The target is a DUF4160 domain-containing protein from the Telluria group.

Target sequence (its residues carry no prefix): MATLLRLRGYRFYFHSQVTGEPPHLHVDKDRKSAKFWIESATVVRNVGFSALEVREIVRIIVEYRLDFLRIWNDYFEDA

Starting antibody Fv (heavy chain H:, light chain L:, each numbered sequentially): VH: EVQLVESGGGLVQPGGSLRLSCATSGYTSRRRKIHWVRQAPGKGLEWVASIRRRDGTTNYNQRFKGRFTISLDKSKRTAYLQMNSLRAEDTAVYYCASSGRIVMGYWGQGTLVTVSS VL: DIQMTQSPSSLSASVGDRVTITCRASQSERERGLFLLHWYQQKPGKAPKVLISYADELKSGVPSRFSGSGSGTDFTLTISSLQPEDFATYYCQHENVDDATFGQGTKVEIK

Predicted structure:
Amino acid sequence: MATLLRLRGYRFYFHSQVTGEPPHLHVDKDRKSAKFWIESATVVRNVGFSALEVREIVRIIVEYRLDFLRIWNDYFEDA
Amino acid sequence: EVQLVESGGGLVQPGGSLRLSCATSGYTSRRRKIHWVRQAPGKGLEWVASIRRRDGTTNYNQRFKGRFTISLDKSKRTAYLQMNSLRAEDTAVYYCASSGRIVMGYWGQGTLVTVSS
Amino acid sequence: DIQMTQSPSSLSASVGDRVTITCRASQSERERGLFLLHWYQQKPGKAPKVLISYADELKSGVPSRFSGSGSGTDFTLTISSLQPEDFATYYCQHENVDDATFGQGTKVEIK
Repeated sequence: MATLLRLRGYRFYFHSQVTGEPPHLHVDKDRKSAKFWIESATVVRNVGFSALEVREIVRIIVEYRLDFLRIWNDYFEDA
Repeated sequence: EVQLVESGGGLVQPGGSLRLSCATSGYTSRRRKIHWVRQAPGKGLEWVASIRRRDGTTNYNQRFKGRFTISLDKSKRTAYLQMNSLRAEDTAVYYCASSGRIVMGYWGQGTLVTVSS
Repeated sequence: DIQMTQSPSSLSASVGDRVTITCRASQSERERGLFLLHWYQQKPGKAPKVLISYADELKSGVPSRFSGSGSGTDFTLTISSLQPEDFATYYCQHENVDDATFGQGTKVEIK
């Protein structure tokens, strides 16, 4: 797993497993976790985050989208 | 199991040129990036350059742009550092390192370059 | 153009001491996006080896007395109980897609 950003108590990271899926992020905070598509900044799976928290996470993903996509492509290049 | 081996270091006069080699084998021959990192005697690590294996994209520490060139021969699984217009301050151990994702996880043992008259 | 400043530049400590090394990125890096930070150990005459990646992930085989923390521009390497084999110089390193920068190093010596 590769932690990319820690902001406002959220941890944004990639799993190291190659899945063949479109670019996506995992986010956790305490016992809460979620998965988001990076390009659309939309939630794929949410365990425990409130709607307010999801909206906050989406704003962060939008702000850092180009960086996340660049790192994704570099991270999974050999896949 | 994972090996990078630097070679080509030695004594060279100021103004001279030298080409270092970094032979990769096994897993390191398929890694995404090869880096050169140097360390002057008694000093810290200084990143020099990198090359991405897939497309040959190079990046340089601006301090060395124009004098040093990184390249990769995929068929020989060997990266090179061409160093021109060498100066006494270029005296250092030169390491090659490989990264798969982002971190430089594999390092060679280094080759010493000494620039003096 | 990223500068990484480690503190302290050197330290002396006894076996069993808790050692803390900090790494701070220049303020301009907040404007460049994500900050990926790694910690390396180098013993005299040897090549560096990675200890911690992504601020807090121990590399396989690294003793659990090593830990990393931090985010943004401030990061910490901690050795909870210094051992004789931990005499070394420690480097932080920023890496993004295009470049890499090492801190100046922190030399750890045993009293």

All structures and binding outcomes here are computed predictions, not measurements.

## Design 1: L:D56E

Problem: Does L:D56E outperform the starting antibody, our running best?

Solution: No, they are predicted to perform alike. In CDR-L2, both aspartate and the longer glutamate form a salt bridge with target Arg6, so the extra reach apparently adds nothing. We keep L:Asp56.

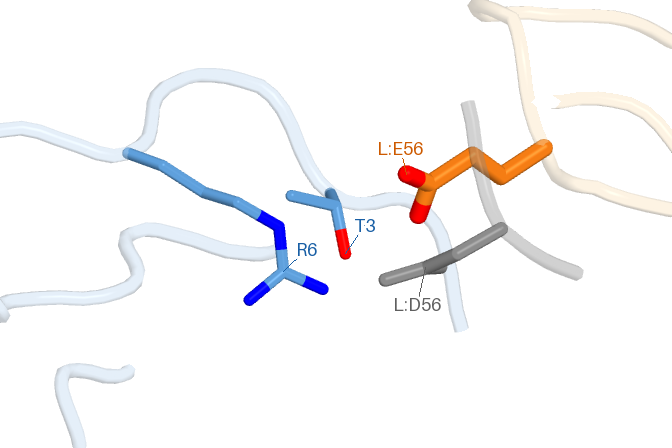
L:D56E beside Thr3 and Arg6, with the old side chain gray, the new one orange and target residues blue. In every panel, a dashed line is a polar contact in that particular model; the text counts only contacts that most of the models share.

## Design 2: L:L36Y

Problem: Before we order L:L36Y, does it hurt binding?

Solution: Yes, predicted binding suffers. L:Leu36 in CDR-L1 rests against Leu4 on a target strand and Ile71 on a helix. With tyrosine, no reliable pose emerges, perhaps because the ring is too bulky for this hydrophobic spot.

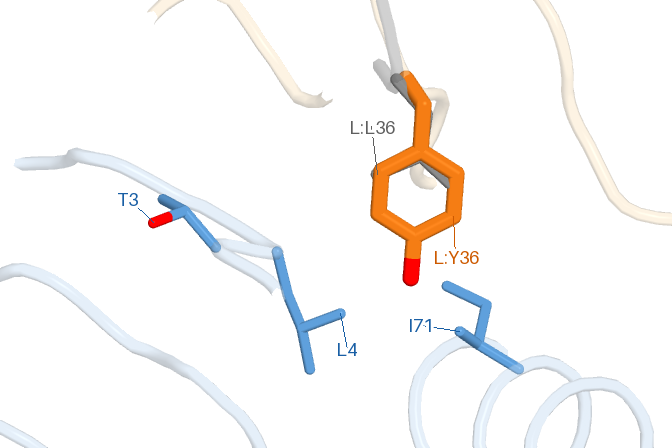
L:L36Y with target Thr3, Leu4 and Ile71.

## Design 3: H:R101Y

Problem: Would H:R101Y be preferred over the running best?

Solution: No, the running best is predicted to bind better. H:Arg101 in CDR-H3 lies against Tyr75 and hydrogen-bonds to it. The variant cannot be placed with confidence, suggesting that a rigid ring replaces this flexible side chain poorly.

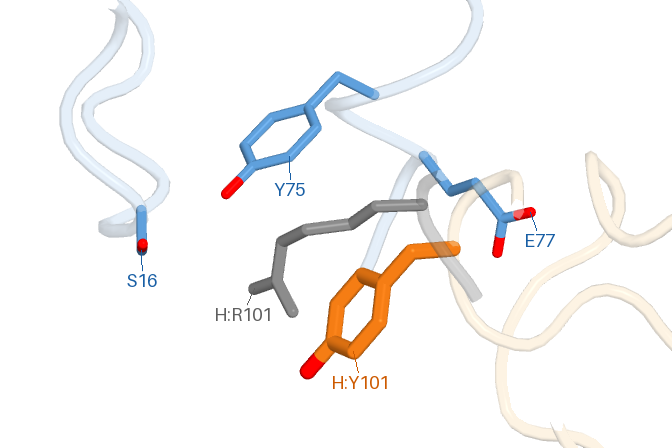
H:R101Y with target Ser16, Tyr75 and Glu77.

## Design 4: L:L34Q

Problem: Does L:L34Q outperform the running best?

Solution: No, it is predicted to underperform badly. L:Leu34 in CDR-L1 nestles among Leu5, Tyr64, Asp67, Phe68 and Ile71, a largely hydrophobic patch spanning strand and helix. Glutamine leaves the pose uncertain, plausibly because burying its amide costs hydrogen bonds to water.

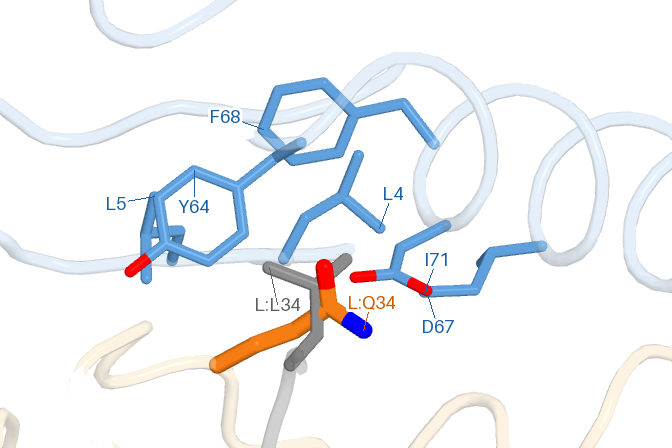
L:L34Q with target Leu4, Leu5, Tyr64, Asp67, Phe68 and Ile71.

## Design 5: H:R101Q

Problem: Before H:R101Q goes on the order sheet, does it hurt binding?

Solution: No, it is essentially neutral in the model. Glutamine loses the hydrogen bond to Tyr75 but still leans on that residue, so neither the bond nor the charge seems essential. We keep arginine.

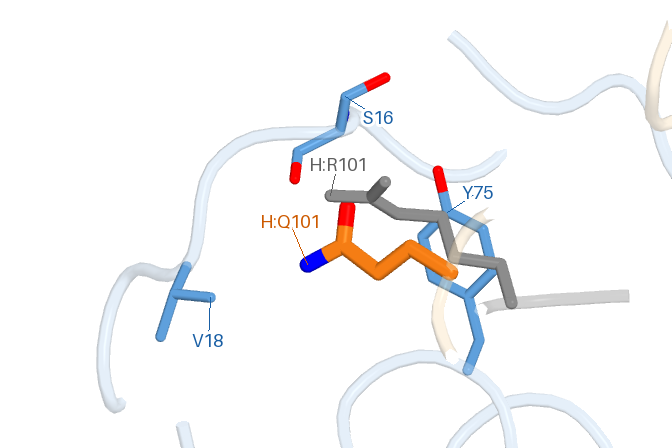
H:R101Q with target Ser16, Val18 and Tyr75.

## Design 6: H:R30S

Problem: Would we prefer H:R30S for engaging the target?

Solution: No; neither is predicted to bind better. Arginine and serine alike only graze Asp78 from CDR-H1. Contacts elsewhere rearrange, with L:Glu57 gaining a hydrogen bond to Tyr75 and L:Leu36 leaving Leu4, for no net benefit.

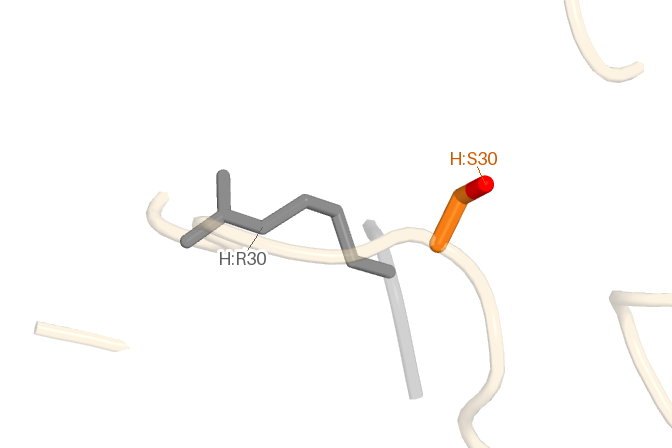
H:R30S, with the old binder overlaid on the new pose and no target residue near enough to draw.

## Design 7: H:R101L

Problem: Does H:R101L beat the running best at binding?

Solution: No, it is predicted to underperform. Arginine's hold on Tyr75 gives way to an uncertain pose. Since glutamine is tolerated while leucine and tyrosine are not, this position seems to favor a flexible chain with a polar tip.

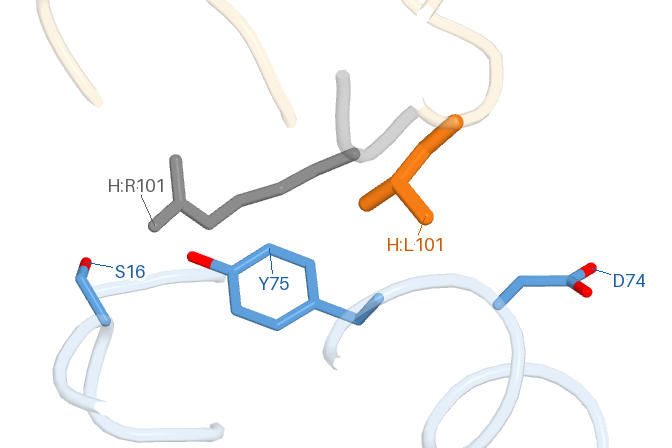
H:R101L with target Ser16, Asp74 and Tyr75.

## Design 8: H:R32G

Problem: If we order H:R32G, does binding suffer?

Solution: No, the predicted effect is essentially neutral. H:Arg32 in CDR-H1 hydrogen-bonds to the backbone of Asp74 and Tyr75 and lies against both and Glu77, whereas glycine merely brushes Glu77. New contacts may compensate, including H:Arg31 with Glu77 and L:Tyr54 with Leu4.

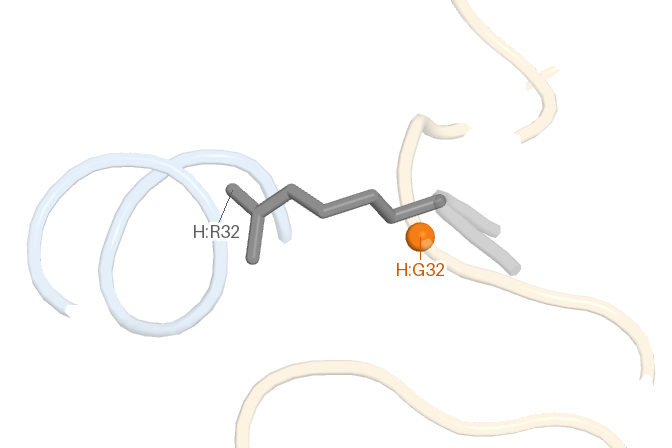
H:R32G, with the old binder overlaid on the new pose and no target residue near enough to draw.

## Design 9: H:R53T

Problem: Would H:R53T be a better choice than the running best?

Solution: No; neither has a predicted edge. H:Arg53 in CDR-H2 hardly reaches Asp78, and threonine makes no lasting contact. There seems little to lose here, although H:Arg32 also lets go of Asp74, and L:Val97 of Ile71.

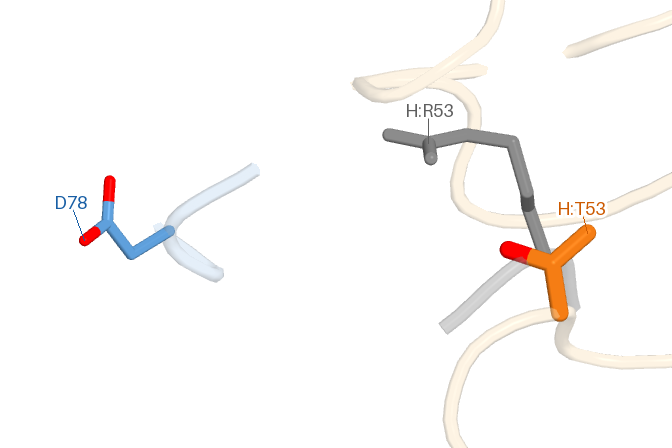
H:R53T with target Asp78.

## Design 10: L:E57Y

Problem: Does L:E57Y outperform the running best?

Solution: No, their modelled binding is alike. L:Glu57 in CDR-L2 rests on Met1, which tyrosine only skims. Elsewhere H:Arg31 picks up Glu77 as H:Arg32 releases Asp74 and Glu77, possibly an even trade.

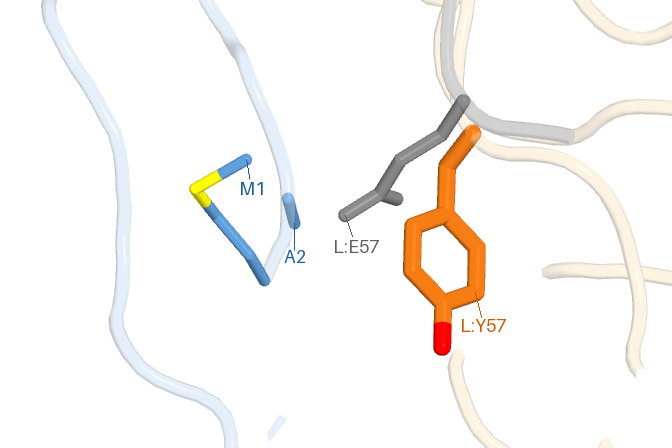
L:E57Y with target Met1 and Ala2.

## Design 11: L:L34R

Problem: Before we order L:L34R, does it hurt binding?

Solution: Yes, predicted binding suffers greatly. Leucine's fit against Leu5, Tyr64, Phe68 and Ile71 gives way to an unreliable pose. Although Asp67 is a potential charge partner, burying a long, charged side chain probably costs too much.

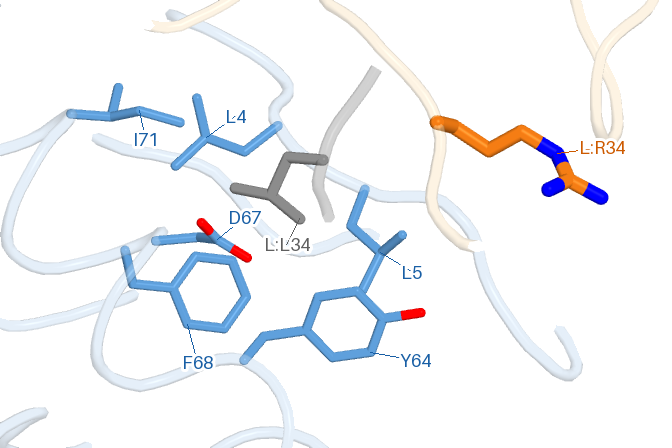
L:L34R overlaid on the earlier pose, with target Leu4, Leu5, Tyr64, Asp67, Phe68 and Ile71.

## Design 12: L:G33Y

Problem: Would L:G33Y be preferred for engaging the target?

Solution: No; neither is expected to bind better. L:Gly33 in CDR-L1 grazes Tyr64 and Asp67, and tyrosine only grazes Tyr64, so the ring apparently finds little to grip. A new salt bridge from H:Arg31 to Asp78 brings no evident gain. The starting antibody remains the running best.

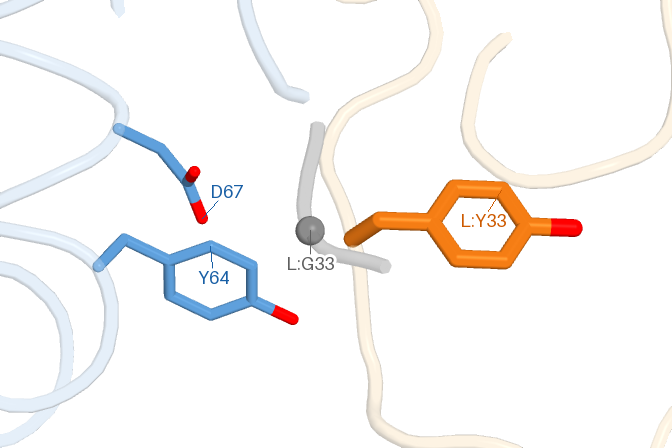
L:G33Y with target Tyr64 and Asp67.

## Design 13: H:I102M

Problem: Does H:I102M outperform the running best?

Solution: Yes, it is predicted to outperform by a wide margin. H:Ile102 in CDR-H3 scarcely reaches Ile71 and Asp74, whereas methionine settles against both. Its longer, unbranched chain probably closes a gap to the helix, outweighing the lost hydrogen bond from H:Arg32 to the Asp74 backbone. We carry H:I102M forward in the new running best.

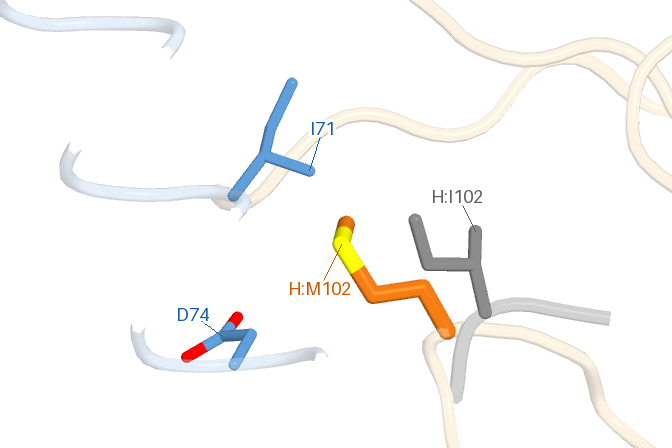
H:I102M with target Ile71 and Asp74.

## Design 14: H:G100K

Problem: Before we add H:G100K to the order, does it hurt binding?

Solution: Yes, predicted binding suffers severely. H:Gly100 in CDR-H3 only brushes Asp78. Lysine brushes Tyr75 too, but the pose shifts. H:Lys33 loses the salt bridge it makes with Asp74 in the running best. H:Arg101 gives up its packing against Tyr75 and a hydrogen bond to the Ser16 backbone, ending near the like-charged Arg70. The loop may lack room for a large side chain here.

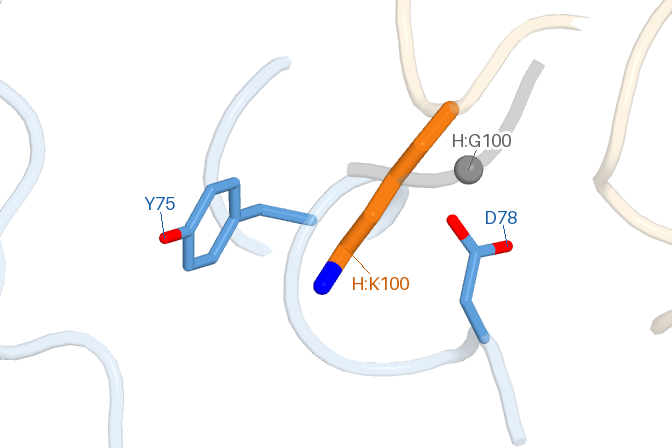
H:G100K with target Tyr75 and Asp78.

## Design 15: L:F35M

Problem: Would L:F35M be preferred over the running best?

Solution: No, the running best is predicted to bind better. Both side chains make only glancing contact with Leu4, but with methionine the neighboring L:Leu34 loses Leu5. L:Phe35 may therefore act indirectly, bracing CDR-L1.

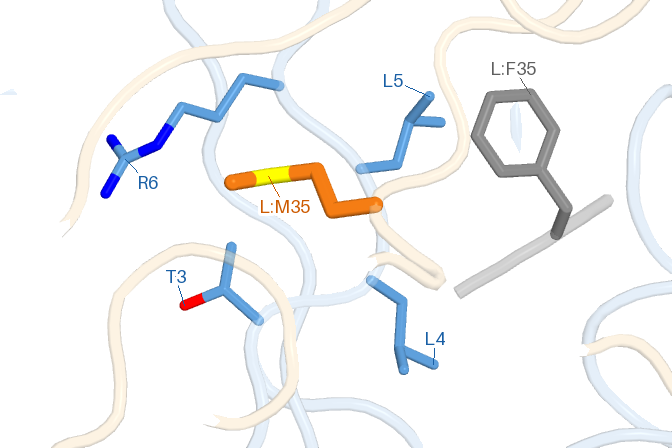
L:F35M, with the old binder overlaid on the new pose, beside target Thr3, Leu4, Leu5 and Arg6.

## Design 16: H:K33N

Problem: Does H:K33N outdo the running best?

Solution: No, it is predicted to fall far short. H:Lys33 in CDR-H1 forms a salt bridge with Asp74, while the shorter, neutral asparagine keeps no stable contact. The missing charge pair is the likely cause, though L:Val97 also loses Ile71.

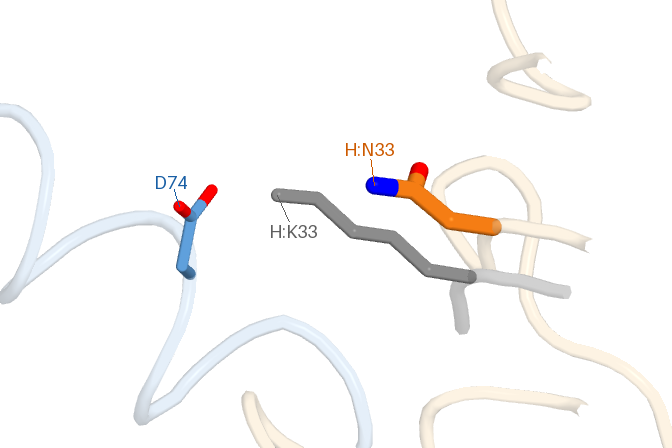
H:K33N with target Asp74.

## Design 17: L:L34D

Problem: Before L:L34D goes on the order sheet, does it hurt binding?

Solution: Yes, predicted binding drops sharply. In the running best, leucine covers the hydrophobic patch and makes a backbone hydrogen bond to Asp67. Aspartate yields no trustworthy pose, plausibly because it puts a negative charge among nonpolar groups and beside Asp67.

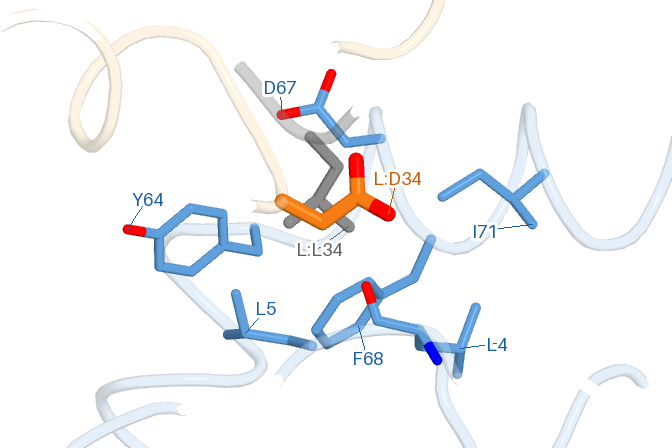
L:L34D with target Leu4, Leu5, Tyr64, Asp67, Phe68 and Ile71.

## Design 18: L:L34I

Problem: Would we prefer L:L34I over the running best?

Solution: Yes, it is predicted to bind better. Isoleucine keeps leucine's contacts, including the backbone hydrogen bond to Asp67, and adds Leu4. Branching closer to the backbone seems to improve the fit while preserving the hydrophobicity that glutamine, arginine and aspartate lack. We carry it forward.

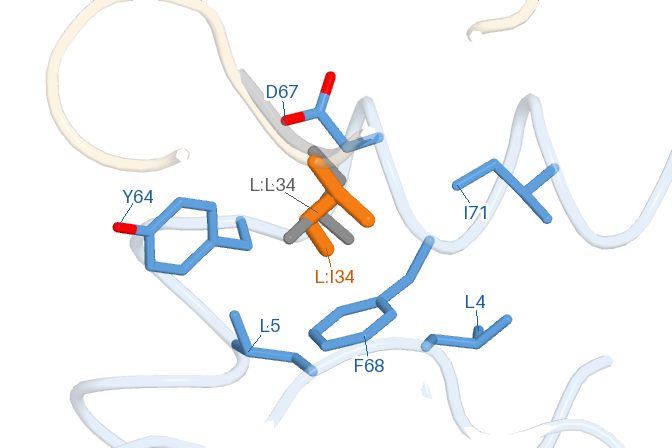
L:L34I with target Leu4, Leu5, Tyr64, Asp67, Phe68 and Ile71.

## What this target wants

The overall best is H:I102M/L:L34I, predicted to bind far better than the starting antibody.

Final sequence: VH: EVQLVESGGGLVQPGGSLRLSCATSGYTSRRRKIHWVRQAPGKGLEWVASIRRRDGTTNYNQRFKGRFTISLDKSKRTAYLQMNSLRAEDTAVYYCASSGRMVMGYWGQGTLVTVSS VL: DIQMTQSPSSLSASVGDRVTITCRASQSERERGIFLLHWYQQKPGKAPKVLISYADELKSGVPSRFSGSGSGTDFTLTISSLQPEDFATYYCQHENVDDATFGQGTKVEIK

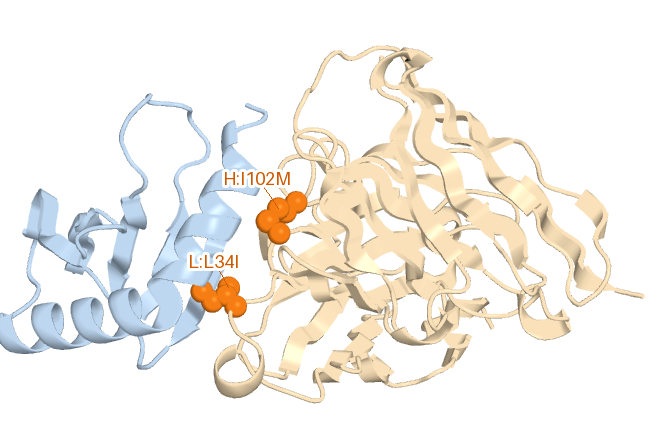
The whole final complex, with the target pale blue, the binder pale orange and H:I102M/L:L34I as orange spheres.

The predictions favor well-fitted hydrophobic side chains across the target's strand and helix: isoleucine at L:34, leucine at L:36 against Leu4, and methionine at H:102 reaching Ile71 and Asp74. Beside these they favor a positive charge at H:33 for Asp74 and a flexible, polar residue at H:101 against Tyr75. In the final model, H:Arg52, H:Arg54, L:Asp56 and L:Asp98 also form salt bridges with Asp74, Glu77, Arg6 and Arg70 respectively, though no design tests removing those charges.

The predictions disfavor polar or charged residues at L:34, tyrosine at L:36, and leucine or tyrosine at H:101. They also favor keeping H:Gly100 and L:Phe35, which hardly contact the target but may position the residues that do.